A glutamate on a helix, with further acidic residues around it, is the landmark of this site on a bacterial PhoU domain-containing protein. The binder is a 117-residue nanobody, numbered sequentially rather than by an antibody scheme. All structures, and all effects of changing the sequence, are computed rather than measured.

Target: MWKEIISVFSKDNLYQQAFEEACEMLDTDGKMFEASVDSLRQSDNAEIKVDIYALDKEINRSERDVRKKVMKHLLLSGDQQLTSGLALISVVIDIERIGDYTKNIFDLARRHPKRLVAGNIEEKLQAIEKDTKSVFRKTIQAFRDGDEVLAREAMEEYKDDVSTDCEKLVDDLIAGDVEGLEGPGFAAVVLYLRYLKRIGSHSRNIASSIVNPFHRIGYREKKNDEQGTDIIPPA

Starting binder: QVQLVESGGGLVQAGGSLRLSCAASGITVDNYGMAWYRQDPGKQRALVARIMLIGSTEYDDSVKGRFTISRDNAKNTVHLQMNSLKPEDTAVYYCNARRYSLRLNYWGQGTQVTVSS

In silico complex, binder last:
């Protein structure tokens, strides 16, 4: 009884454990993202430097574990870190989805007969890759540090650089305004752009949890003159 | 089994430098969050520096700009370069390897760092 009571009170660290596990999930996504892109873009036979399916299983287990830890924390501690706990449960879904899209990039690498090259849009594709990696890396750092400035930068870069450029390039591909791609390469580039855009959008959702109240995760930050009586602190 | 073996500690004058090394066996340092902790007499272990799975680093404010954590995957080691040492840096330093998703947490035996004025 006394040890169980002490164990319940000593679980005040459950939120911090869940938060650190979510940060590790994001780092794992980073290893999966780098490895899957290298496999698709640099290997003719889908060589990959990590066991991406094992890492996906780890992320899935960690998602459930984070949810359990947050739920236990809220049940034991009442309203302590309520907003942060709810935000963490919400964004851990986005972290898992990023892992799924990195796995889809590798699945694409296995189905494409050679390393993917993009004909005359190669430079545009490389720019989108660079920008998506930048948004993702800024999101990891912003989430770990609670850095609102870096979170806003990531959200703006997603909107201006990743989302807009992915949509334009997909439209050009659909319209047939691209040279140097044939059959399988065409479909592969369109799918790859979709996966990059999804990684970017889920990263933006995670970043938004730092600057937005819980009910606005995934949306733009309201301007100061739009913030009425419904202000809930950021996570 | 998993072993973390620290080396490179010792006695050094204030303003001097030391390089701590953590040799790992039974794990690959690239697959773990790696860290250095310090322990002062009668206190709990405190984080000094860590290097995350993706290579990003974090430092306690008291050592920023003076200490550098790094990973050598070829030698399966983690280092702490300690420059501009102060008497306040005197402690036992421990290597740590952690994976939250696997509930794994390993510690070395520690190495003494003593900085004389």
């Amino acid at each position: 009884m006394w040890k169980e009571i002490i164990s319940v009170f000593s679980k005040d660290n459950l939120y911090q454990q869940a938060f650190e596990e979510a940060c590790e999930m994001l780092d794992t996504d980073g290893k999966m993202f780098e490895a899957s892109v290298d496999s698709l873009r640099q290997s003719d036979n889908a060589e990959i430097k990590v066991d991406i399916y094992a890492l996906d299983k780890e992320i899935n287990r960690s998602e459930r574990d984070v949810r359990k830890k947050v739920m236990k924390h809220l049940l034991l501690s009442g309203d302590q870190q309520l907003t942060s706990g709810l935000a963490l449960i919400s964004v851990v879904i986005d972290i898992e989805r990023i892992g799924d899209y990195t796995k889809n990039i590798f699945d694409l690498a296995r189905r494409h007969p050679k390393r993917l090259v993009a004909g005359n849009i190669e430079e545009k594709l490389q720019a989108i890759e660079k920008d998506t990696k930048s948004v993702f890396r800024k999101t990891i750092q912003a989430f770990r540090d609670g850095d609102e400035v870096l979170a806003r930068e990531a959200m703006e870069e997603y909107k201006d650089d990743v989302s807009t450029d992915c949509e334009k390039l997909v439209d050009d591909l659909i319209a047939g305004d691209v040279e140097g791609l044939e059959g399988p390469g065409f479909a592969a580039v369109v799918l790859y752009l979709r996966y990059l855009k999804r990684i970017g959008s889920h990263s933006r959702n995670i970043a938004s949890s730092i600057v937005n109240p819980f009910h606005r995760i995934g949306y733009r930050e309201k301007k100061n003159d739009e913030q009425g009586t419904d202000i809930i602190p950021p996570a | 089994q998993v072993q973390l073996v620290e080396s490179g500690g010792g006695l050094v004058q204030a303003g001097g430098s030391l390089r701590l090394s953590c040799a790992a066996s039974g794990i690959t340092v690239d697959n773990y969050g790696m860290a250095w902790y310090r322990q002062d007499p009668g206190k709990q272990r405190a984080l000094v520096a860590r290097i995350m799975l993706i290579g990003s680093t974090e430092y306690d404010d008291s050592v920023k700009g003076r200490f550098t954590i790094s990973r050598d995957n070829a030698k399966n080691t983690v280092h702490l370069q300690m420059n501009s040492l102060k008497p306040e840096d005197t402690a036992v330093y421990y290597c740590n390897a952690r994976r939250y998703s696997l509930r794994l947490n390993y510690w070395g035996q520690g190495t003494q760092v003593t900085v004389s004025s």

That glutamate is the target's E24. The binder's CDR3 meets it through R99, Y100 and S101, and extends to the target's E58 and D65. In CDR2, R50 pairs with the target's E20, while M52, L53 and I54 lie against the target's R144, D27 and G30. In CDR1, D30 engages the target's K31. The starting sequence is our first running best.

With the running best as the baseline, R50K with Y100Q lowers predicted affinity. The binder's R50 forms a salt bridge with the target's E20, and Y100 covers E20, E21 and E24. The mutant cannot be placed reliably. Lysine may lack the reach, or glutamine the nonpolar surface, but paired mutations do not tell us which.

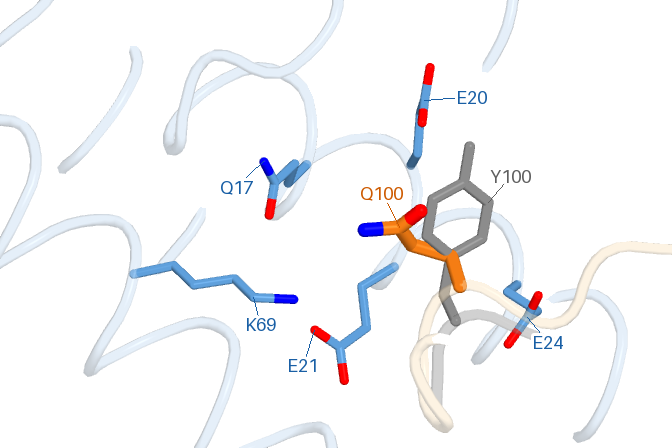
Y100Q near the target's E20, E21 and E24, with the old side chain gray, the new one orange and target residues blue. The close-ups each come from a single predicted structure, whose polar contacts are dashed; some don't hold up in repeat predictions, and the text doesn't count them.

When it comes to R98K with Y100I, predicted binding gets better. The binder's residue 98 only grazes the target's E24 in either form. I100 keeps the tyrosine's contacts with E20, E21 and E24, including the backbone hydrogen bond to E24. Glutamates have nonpolar stems that an aliphatic side chain can rest against, though the unchanged contacts do not explain the gain. Both mutations enter the running best.

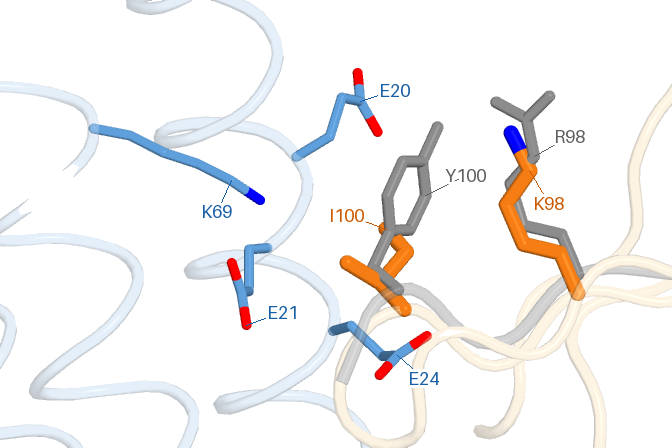
Y100I and R98K with the target's E20, E21 and E24.

S101Y with L102W in CDR3 strongly disfavors binding in the model. The binder's S101 hydrogen-bonds to the target's E24 and E58, and through its backbone to E24 and R61, while L102 leans on E58. No dependable pose emerges for the mutant, plausibly because the large rings crowd a close-fitting loop.

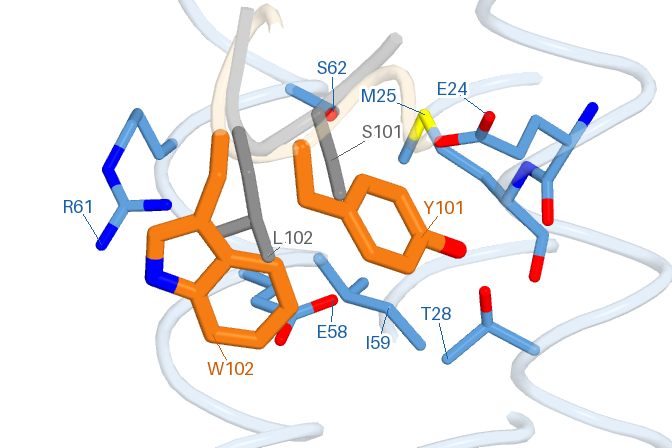
S101Y and L102W laid onto the earlier pose, near the target's E24, E58 and R61.

Carrying R50T and I54R, the binder is predicted to bind far worse than the running best, and its placement becomes uncertain. Threonine cannot reproduce R50's salt bridge with the target's E20. The binder's I54 sits against the target's D27, G30 and I140, where an arginine would bring positive charge near K31 and R137. Either could be costly.

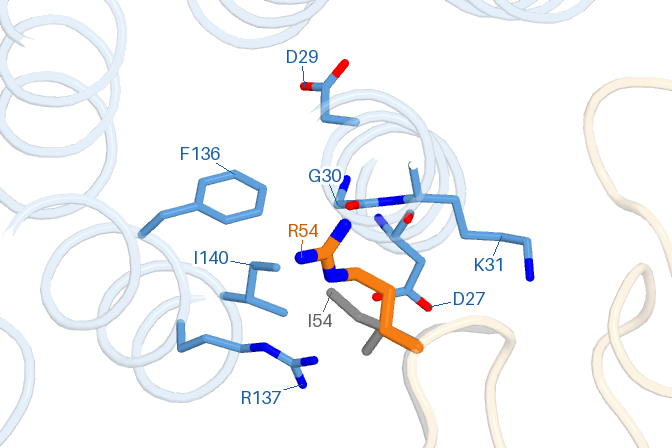
I54R laid onto the earlier pose, among the target's D27, G30, K31 and R137.

Within the binder, N31D with I54L increases predicted affinity. The binder's N31 only brushes the target's K31, and D31 has no consistent partner here. L54 retains the target's D27 and G30 but exchanges I140 for K31 and R137, and the binder's R99 now also rests against E24. Leucine may fit the stems of those basic residues better, although the aspartate could contribute. We carry both forward.

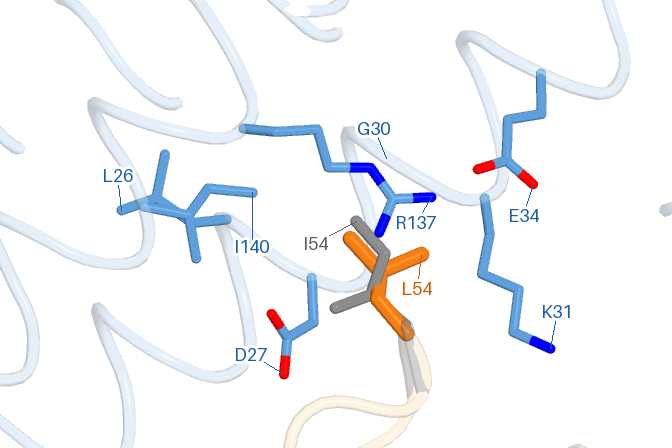
I54L with the target's D27, G30, K31, R137 and I140.

The binder bearing R99L and R103K is expected to stick less well than the running best. R99's salt bridges with the target's E24 and E58 give way to a glancing leucine contact with E24. K103 stays positive but fails to maintain R103's salt bridge with the target's D65. Losing these pairings on so acidic a surface is the likely cost.

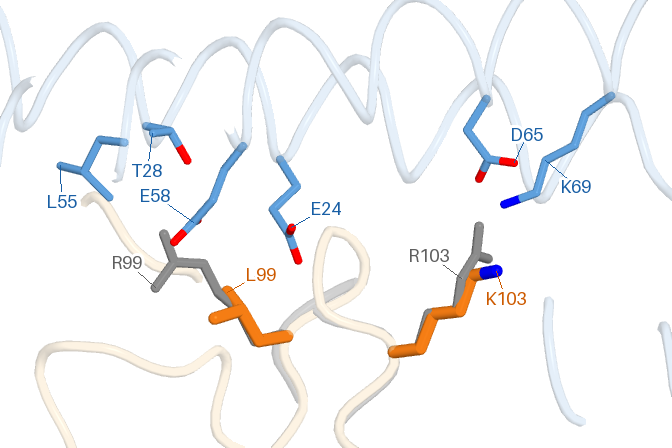
R99L and R103K with the target's E24, E58 and D65.

Against the running best, L54F with I100V lowers predicted affinity. F54 keeps the leucine's partners and adds the target's E34, F136 and I140, while V100 retains the isoleucine's contacts. Elsewhere, the binder's K98 gains a salt bridge with the target's E20, and R99 stops resting against E24. These changes do not readily explain the loss: a broader footprint need not be a better fit.

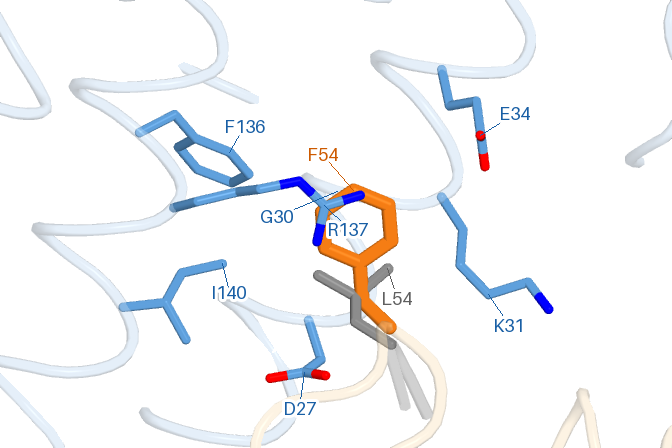
L54F with the target's D27, G30, E34, F136 and I140.

With L53M and S101D, predicted binding gets much worse, and the model finds no trustworthy arrangement. The binder's L53 lies against the target's E24, D27 and K31, and methionine is a more flexible replacement. Aspartate at 101 would put negative charge where the serine hydrogen-bonds to the target's E24 and E58, so repulsion is a reasonable suspicion.

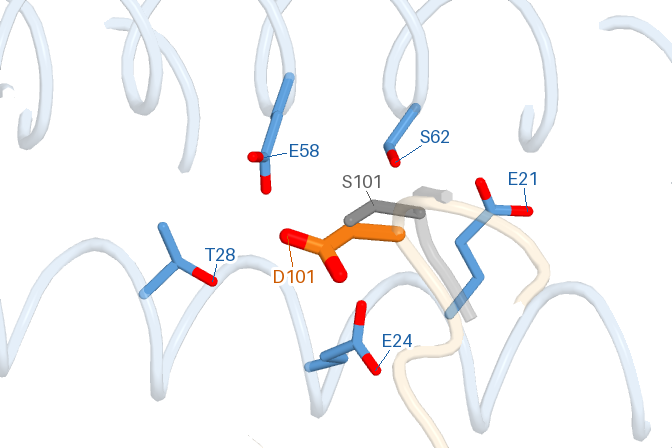
S101D laid onto the earlier pose, near the target's E24 and E58.

L53T with I100F strongly disfavors modelled binding, leaving the pose in doubt. Threonine offers less nonpolar surface to the target's D27 and its neighbors, and phenylalanine replaces the compact isoleucine over E20, E21 and E24. Since the starting design accommodates tyrosine at 100, a ring alone is an incomplete explanation.

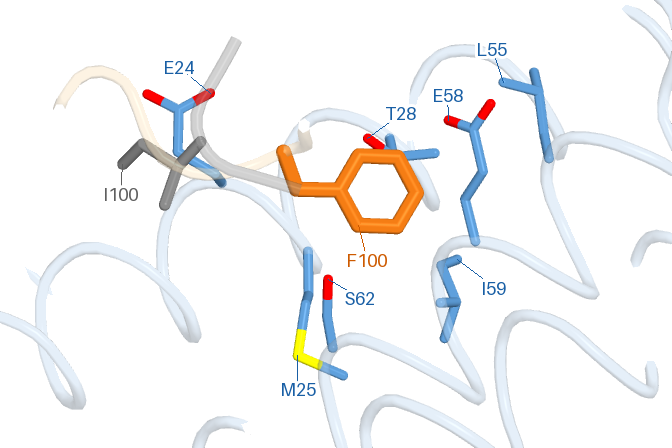
I100F with the target's E24, M25, T28 and E58.

Carrying R99V and S101T, the binder is predicted to bind far worse than the running best, with no reliable placement. Valine removes the charge that pairs with the target's E24 and E58. Threonine keeps a hydroxyl, but its extra methyl may disturb the serine's hydrogen bonds to those same glutamates.

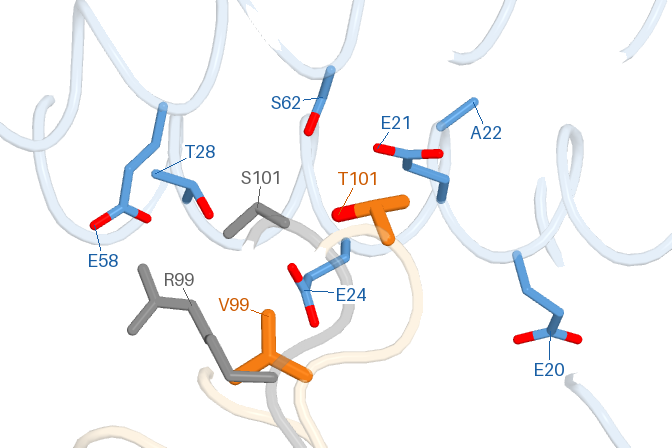
S101T and R99V laid onto the earlier pose, near the target's E24 and E58.

Within the binder, D30Y with K98V increases predicted affinity. Y30 gives up the aspartate's salt bridge with the target's K31 and lies against that lysine instead, preserving the backbone hydrogen bond. A ring can suit a lysine's long hydrocarbon stem. V98, like K98, only skims the target's E24, and the binder's R99 loses its close packing there. Either mutation may be responsible, and both join the running best.

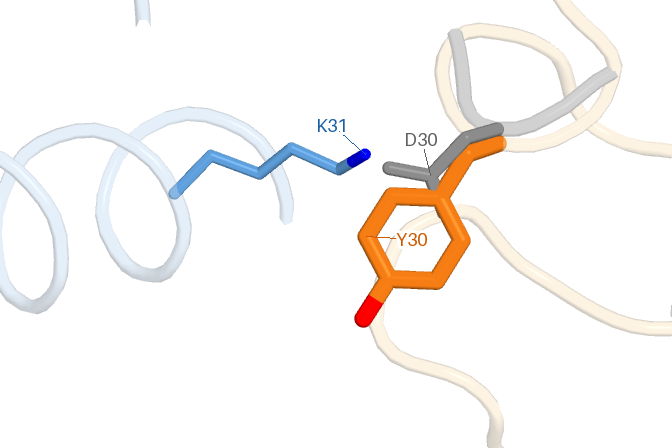
D30Y with the target's K31.

The binder bearing L53W and L102Y is expected to stick far less well than the running best. The leucines being replaced lie against the target's D27 and E58, respectively. The mutant's position is unresolved, and the aromatic side chains may simply be the wrong shape for those spots.

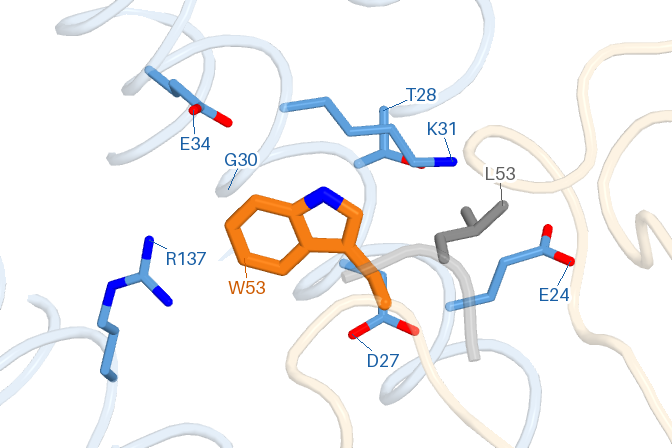
L53W with the target's E24, D27, T28 and K31.

Relative to the running best, Y30E with I100K sharply lowers predicted affinity. On paper the charges match, with glutamate near the target's K31 and lysine near its E20, E21 and E24. Yet no convincing complex forms. The packing supplied by Y30 and I100 may be worth more than these possible salt bridges.

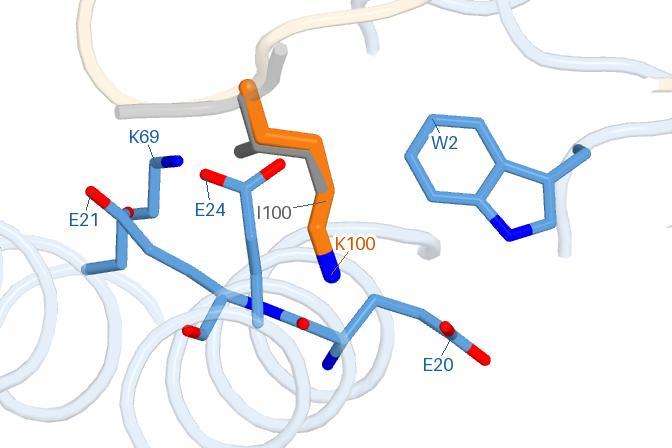
I100K laid onto the earlier pose, near the target's E20, E21 and E24.

As for Y30R with R103L, predicted binding gets much worse, and the pose is unreliable. Arginine at 30 would face the like-charged K31 of the target in place of the tyrosine ring. Leucine at 103 cannot form the salt bridge with the target's D65. Both are plausible liabilities.

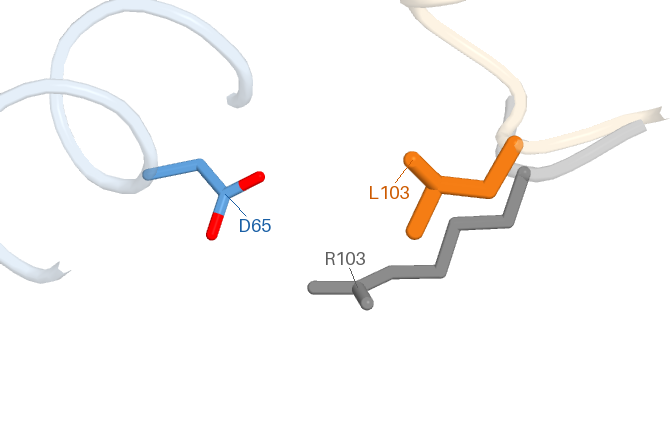
R103L laid onto the earlier pose, near the target's D65.

L53V with L102I strongly disfavors binding in the model, which cannot settle on a placement. Both side chains remain hydrophobic, but now branch next to the backbone. That may spoil the fit the leucines make against the target's D27 and E58, so even conservative mutations deserve caution.

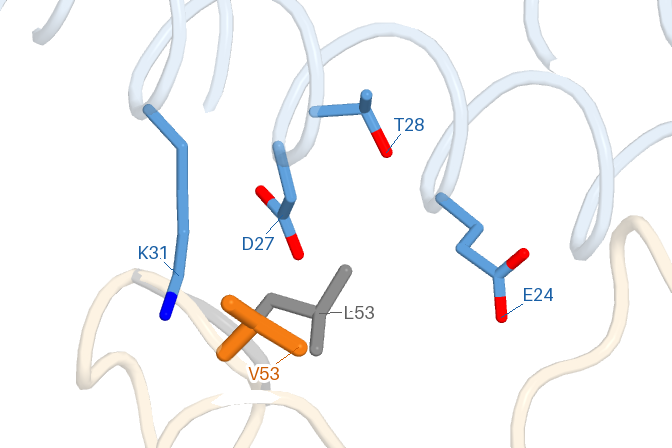
L53V laid onto the earlier pose, near the target's E24, D27, T28 and K31.

The best design overall carries D30Y, N31D, I54L, R98V and Y100I. It is predicted to bind far better than the starting binder, with a confidently modelled interface in which the binder's D31 now forms a salt bridge with the target's K31.

Final binder: QVQLVESGGGLVQAGGSLRLSCAASGITVYDYGMAWYRQDPGKQRALVARIMLLGSTEYDDSVKGRFTISRDNAKNTVHLQMNSLKPEDTAVYYCNAVRISLRLNYWGQGTQVTVSS

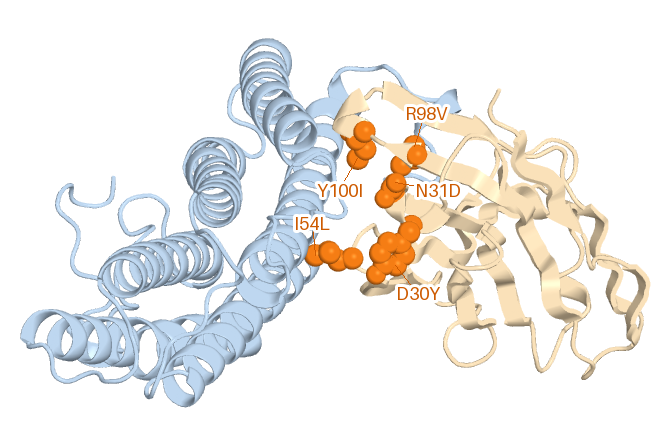
The whole final complex, with the target pale blue, the binder pale orange and side chains that differ from the start as orange spheres.

What does this target want? The predictions favor arginines at binder positions 50, 99 and 103, paired with the target's E20, its E24 and E58, and its D65, respectively. They favor a small hydrogen-bonding serine at 101 and an isoleucine at 100 lying across the glutamates. Leucines at 53, 54 and 102, together with M52, supply nonpolar contact, while tyrosine at 30 and aspartate at 31 share the target's K31. Position 98 lies at the margin and needs no charge.

The predictions argue against removing those arginines or swapping in lysine at 50 or 103, against added bulk or negative charge at 101, and against reshaping the leucines at 53 and 102. They also discourage positive charge at 30, 54 and 100. Because every mutation comes paired with another, these preferences for single positions remain inferences.